Interviewer: The target is ribosomal protein S18-alanine N-acetyltransferase from Hyphomicrobiales.

Target sequence: MISPFPLLGKAPPPVIQPLKNGLADECAALHATAFRYSWGEHEFERLISASNAFGDAALDPRKKALLGFILSRVAADEAEVLTVVVASAHRRRGIGRQLVASHIARLRNVHVKTLFLEVGETNTAARKLYGDLGFVEVGRRKNYYRTEQPAEQIAALVLRRDIDPTQRRGWDA

Starting minibinder: MLTPRIRAERVRPDGRVDLWLRVRDADGQVVLMLRFEWDPDDPPLEVEVEGKTITIPPGSLTPQGEVLYITF

Folding the sequences together gives this model.
Amino acid sequence: MISPFPLLGKAPPPVIQPLKNGLADECAALHATAFRYSWGEHEFERLISASNAFGDAALDPRKKALLGFILSRVAADEAEVLTVVVASAHRRRGIGRQLVASHIARLRNVHVKTLFLEVGETNTAARKLYGDLGFVEVGRRKNYYRTEQPAEQIAALVLRRDIDPTQRRGWDA
Amino acid sequence: MLTPRIRAERVRPDGRVDLWLRVRDADGQVVLMLRFEWDPDDPPLEVEVEGKTITIPPGSLTPQGEVLYITF
Repeated sequence: MISPFPLLGKAPPPVIQPLKNGLADECAALHATAFRYSWGEHEFERLISASNAFGDAALDPRKKALLGFILSRVAADEAEVLTVVVASAHRRRGIGRQLVASHIARLRNVHVKTLFLEVGETNTAARKLYGDLGFVEVGRRKNYYRTEQPAEQIAALVLRRDIDPTQRRGWDA
Repeated sequence: MLTPRIRAERVRPDGRVDLWLRVRDADGQVVLMLRFEWDPDDPPLEVEVEGKTITIPPGSLTPQGEVLYITF
């Protein structure tokens, strides 16, 4: 049983909507809190503006603050997640799961059949989240120069999720 | 038989390169797709897929970002 309830009276539930160009500076700020080698605002402007870009944002409906985002790129009927970030102050609210699930549903609506992503082998929380959402490991990359974590990032797992065109809510097989 | 393709998408201002690897099986299906940042001075990268290891040596790309074929 999963309780979908937000805490009433504390923080309103996030609104998930397509990621828009005007959020590039907020994306850069959040990315910098999560990654050692983060992307700057101009990088996000270019990525979000690309014709094959596909993103979703989680927003605080009262303050319009960016709580998290997911950004992918689409090539034909395949997509790859470029990055997913949730603000540290808002973790444990299921925002990451909501972002990924909504993202899969929107990709289905534009006929994407396969979504790929990379996750560090030591990132147990993210691996569990992706596994719960139907991603499976299809490969590994040795990243002898890791780009995050001061600890060793000795491998990244490449995960794949097939997107069934008949499924309305995309995270159950 | 797996067929890897590597393409440079962009050279960053700091000289690092955005690479895209796509691996297809014998039926033409994409079995792995991966984007990563690459420093031309880095040692070769290794990607394991379907029990095989693809090694991506430094200098695998032309300055125009053309795909180079990598044998297993």

Designer: All structures and binding outcomes here are model predictions, not measurements.

Interviewer: What does T3I+R35S do to the binder?

Designer: It is expected to enhance affinity greatly and becomes the running best. Binder R35, on strand 3, sits near the target's like-charged R73. Serine keeps the backbone hydrogen bond to target E80 and adds hydrogen bonds to R73 and E80. Position 3 has no steady contact, so relieved repulsion is a plausible cause, though the edits come together.

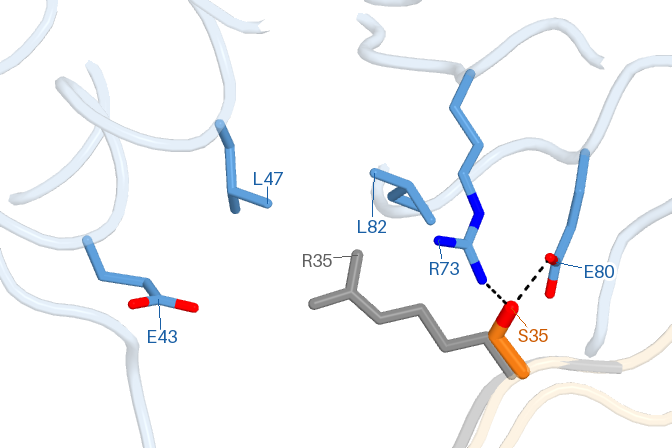
R35S near target R73, E80 and L82, with the old side chain gray, the new one orange and target residues blue. Each close-up shows one of several predicted models, with close polar atoms joined by dashes; the text counts only contacts that most of the models share.

Interviewer: What about D41R+G59Q?

Designer: It is superior by the score, and both edits carry forward. Neither loop position touches the target steadily before or after, so the contacts don't explain the gain.

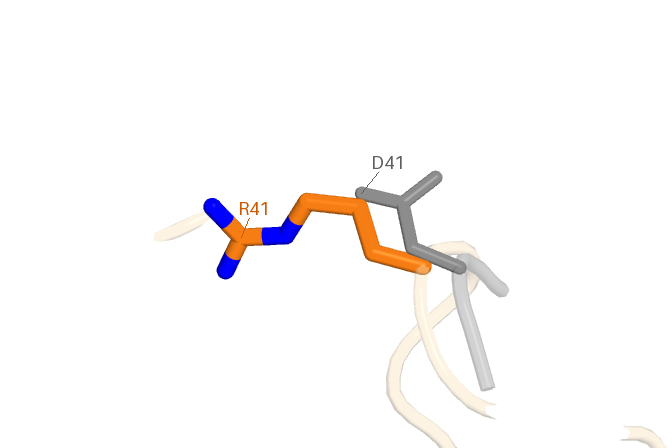
D41R, with no target residue close enough to be drawn.

Interviewer: And L32G+L45F?

Designer: A large reduction in affinity is expected, so the running best stays. Binder L32 rests against target V158, and L45 against target N143, but the candidate cannot be placed reliably. Glycine may remove packing and loosen strand 3, or phenylalanine may crowd strand 4.

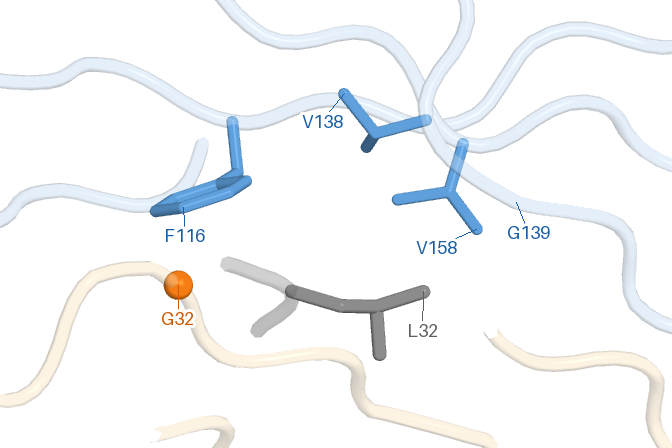
L32G laid onto the earlier pose, near target F116, V138 and V158.

Interviewer: How does L45I+E48F fare?

Designer: This candidate is expected to enhance affinity and takes over as the running best. On strand 4, I45 reaches target R141 as well as N143. F48 gives up a salt bridge to target K142 but keeps the backbone pairing with target R140 and lies against both side chains. Their long carbon stems may suit an aromatic ring.

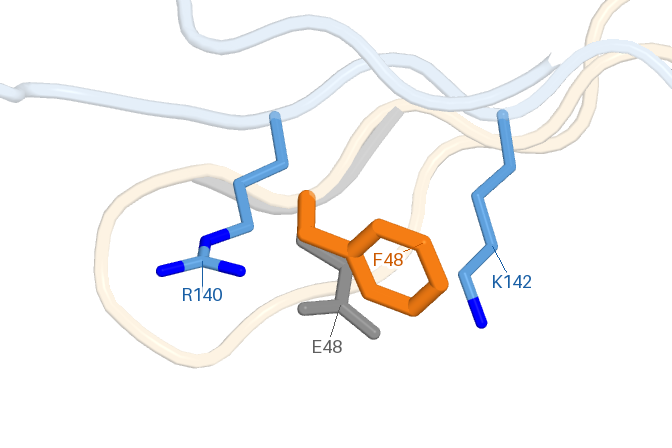
E48F beside target R140 and K142.

Interviewer: What happens with R10Q+R12E?

Designer: It is inferior by the score and is dropped. Both arginines on binder strand 1 form salt bridges with target E43. Q10 instead hydrogen-bonds to target R46, and E12 has no steady partner. Losing the charge pairing probably outweighs easing the repulsion between binder R10 and target R46.

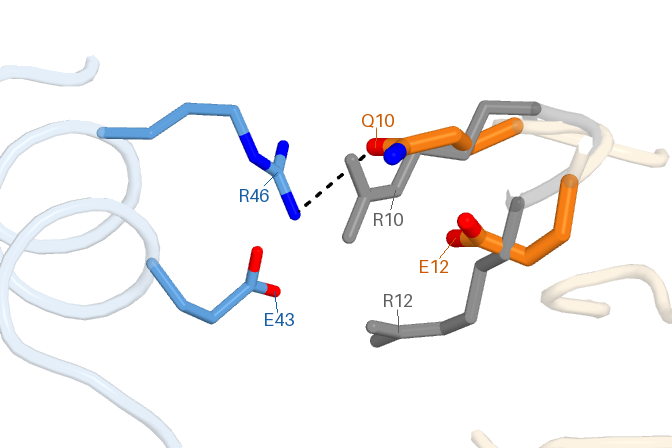
R10Q+R12E near target E43 and R46.

Interviewer: And R41Q+V47A?

Designer: Affinity is expected to fall sharply, so neither edit stays. In the running best, binder R41 now lies against target R146 and hydrogen-bonds to it through the backbone, despite their like charges, while V47 rests on target R141. Both replacements only graze the target, and binder E46 loses its hold on target Y144. Thinner packing at either position could be responsible.

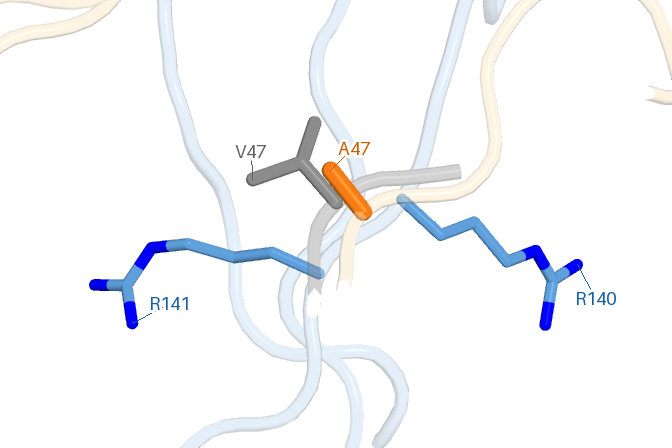
V47A beside target R140 and R141.

Interviewer: What does R10W+P44I give?

Designer: A candidate that is far inferior by the score. W10 leans on target R46 but sacrifices the salt bridge to target E43. I44 gains a backbone hydrogen bond with target Y144, yet binder D39 and P43 lose their contacts with target R146 and Y144, respectively. The proline may have been holding that loop in shape.

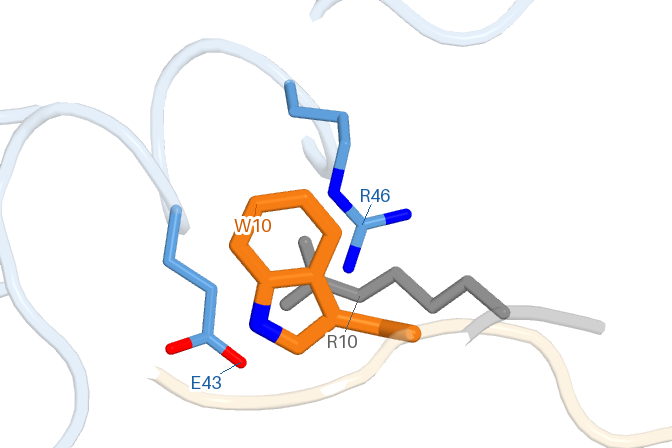
R10W near target E43 and R46.

Interviewer: How about R12A+D39P?

Designer: It is expected to reduce affinity substantially. Binder R12 loses its salt bridge to target E43, and D39 its bridge to target R146. The pose shifts, and although other bridges form, binder E9 parts from target R73. The original charge pairs probably help position the binder.

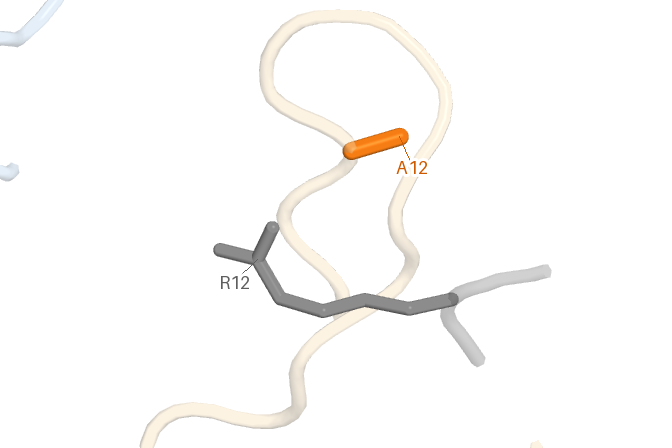
R12A, with the old binder laid onto the new pose and no target residue close enough to be drawn.

Interviewer: What about V30L+F48Y?

Designer: Expected affinity is about unchanged, and the running best stands. Loop residue L30 touches target E78 and F116 as valine does, adding a backbone hydrogen bond to target R160. Y48 stays against target R140 but loses K142. Both edits may be tolerated, or their effects may cancel.

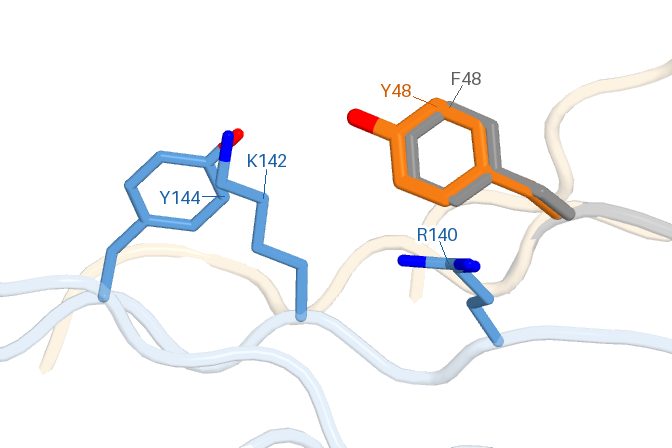
F48Y near target R140, K142 and Y144.

Interviewer: And V31I+E50D?

Designer: The score is much the same, and neither is kept. Binder position 31 only brushes target F116, V138 and R160, and position 50 only V138, before and after. Such conservative edits probably matter little where contact is so light.

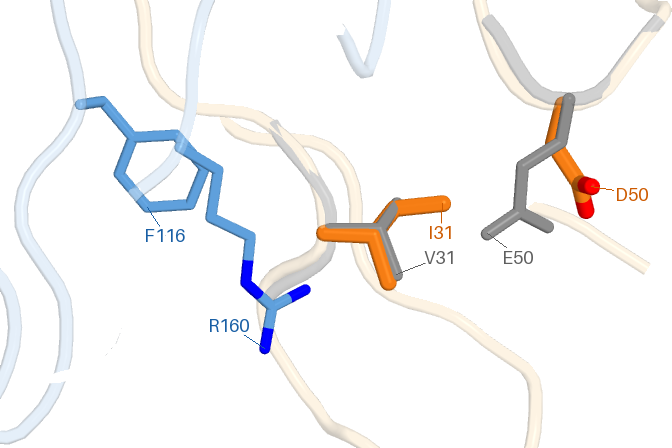
V31I+E50D, with target F116 and R160.

Interviewer: What comes of L32V+F48W?

Designer: Reduced affinity is expected. V32 keeps touching target V158 and adds V138. W48 retains the backbone pairing but no longer lies against target R140 and K142, and the binder's loop loses bonds to target R146. The larger ring may fit poorly, though the valine cannot be ruled out.

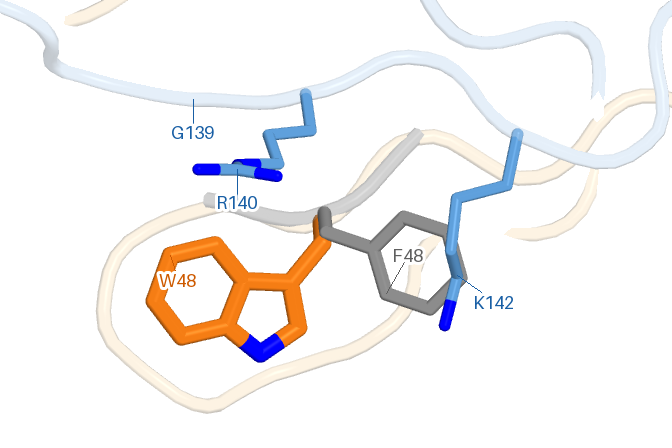
F48W near target G139, R140 and K142.

Interviewer: And L34R+F48L?

Designer: By the score, it is inferior to the running best. On strand 3, R34 forms salt bridges with target E80 and E118 but loses leucine's contact with target R141. L48 keeps only the backbone pairing with target R140. The new bridges may not repay the cost of burying a long charged side chain, or the missing ring may be the trouble.

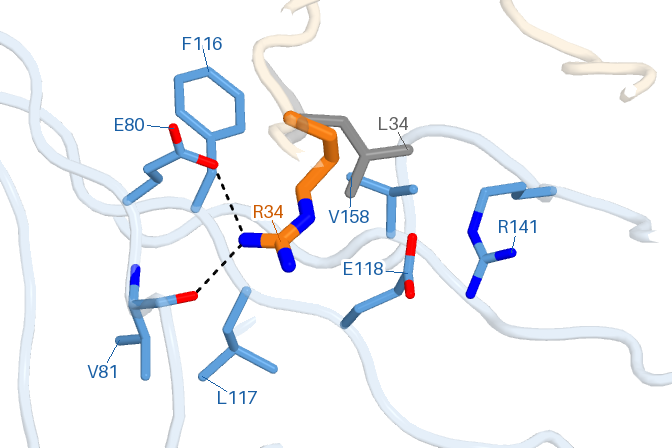
L34R among target E80, E118, R141 and V158.

Interviewer: What does L34T+E37Q do?

Designer: It is expected to enhance affinity and becomes the running best. T34 still touches target E118 and V158 and now hydrogen-bonds to E118, while giving up contacts with E80 and R141. Binder position 37 goes from skimming target W39 and N143 to a backbone hydrogen bond with N143. A small hydroxyl-bearing residue may suit the partly acidic site at 34, but either edit could contribute.

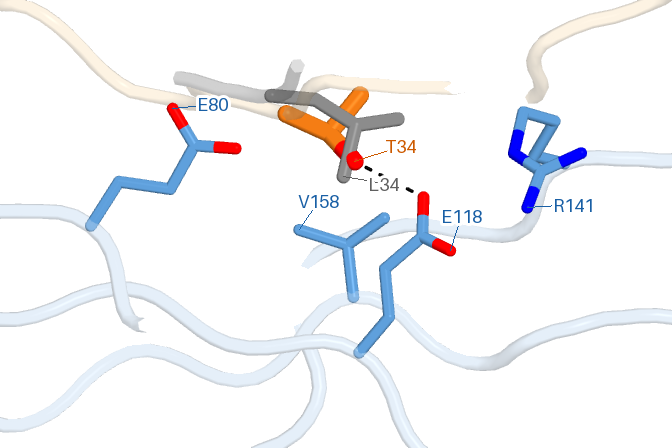
L34T among target E80, E118, R141 and V158.

Interviewer: How does E9D+A26E compare?

Designer: It is about level by the score, so the running best stays. The shorter acid at binder position 9 still forms the salt bridge with target R73, and loop position 26 has no steady contact either way.

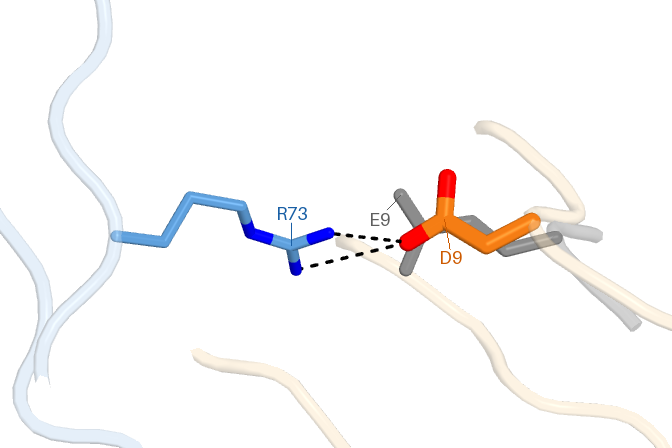
E9D beside target R73.

Interviewer: And E9D+D39F?

Designer: That pair is expected to reduce affinity. D9 again holds target R73. F39 rests on target Y37 but forfeits the salt bridge to target R146, and binder Q37 and D42 lose contacts nearby. Since E9D seems harmless alongside A26E, D39F is the likelier cause.

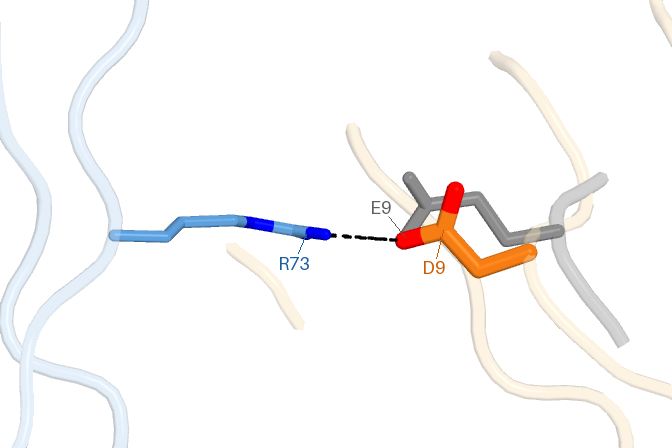
E9D near target R73.

Interviewer: What about E9Q+P44V?

Designer: It is far inferior by the score. Uncharged Q9 hardly reaches target R73, and binder W20 loses that residue too. V44 skims target Y144 as proline does, but the bridge from binder D39 to target R146 disappears, as it does in the P44I candidate. Both the acid and the proline may matter.

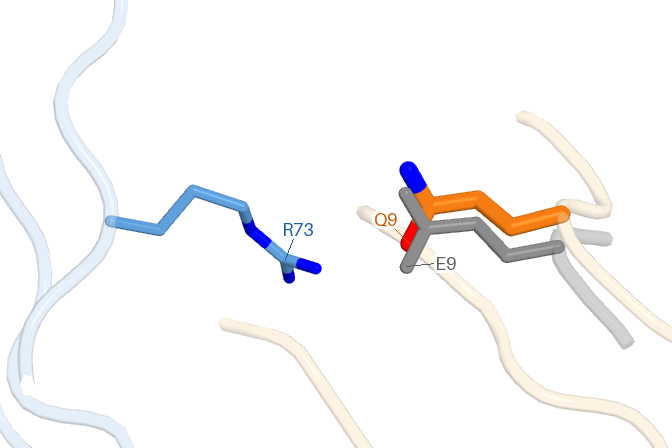
E9Q beside target R73.

Interviewer: And S35R+I45L?

Designer: Restoring these starting residues is expected to reduce affinity. R35 again faces the like charge of target R73 and loses serine's hydrogen bonds to R73 and E80, while binder W20 loses target R73 and A75. L45 only grazes target R141 and K142. This fits the earlier gains with serine and isoleucine without separating them.

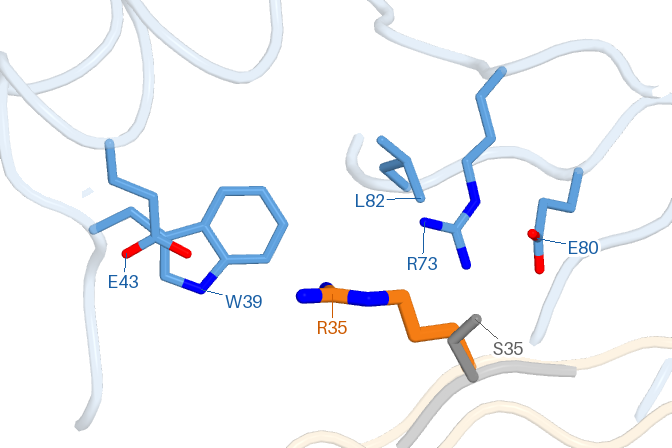
S35R near target E43, R73, E80 and L82.

Interviewer: Which design is best overall?

Designer: The one carrying T3I+L34T+R35S+E37Q+D41R+L45I+E48F+G59Q. It is far superior to the start by the score, and its interface is predicted with confidence.

Final sequence: MLIPRIRAERVRPDGRVDLWLRVRDADGQVVLMTSFQWDPRDPPIEVFVEGKTITIPPQSLTPQGEVLYITF

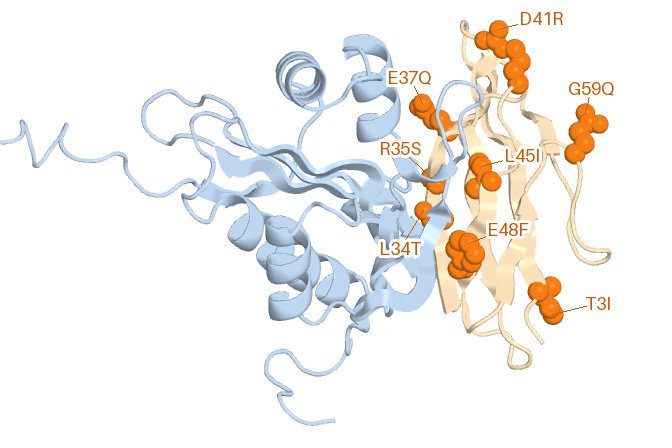
The final complex, with the target pale blue, the binder pale orange and side chains that differ from the start as orange spheres.

Interviewer: What does this target want from a binder?

Designer: The predictions, all from paired edits, favor a strand that pairs with the target's backbone at R140 and K142, through binder F48 and E46. Binder I45, V47 and F48 supply hydrophobic cover for target R140 to N143, with phenylalanine or perhaps tyrosine suiting position 48.

On strand 3, they favor small hydroxyl-bearing residues, binder T34 facing target E118 and S35 facing target R73 and E80. Beside these, binder L32 and M33 cover target V158 and F116. Around the edges, they favor complementary charges: an acid at binder 9 for target R73, arginines at binder 10 and 12 for target E43, and aspartate at binder 39 for target R146.

They disfavor candidates that break those salt bridges, put arginine at binder 34 or 35, shrink L32 or V47, place tryptophan or leucine at 48, or replace the loop's R41 or P44.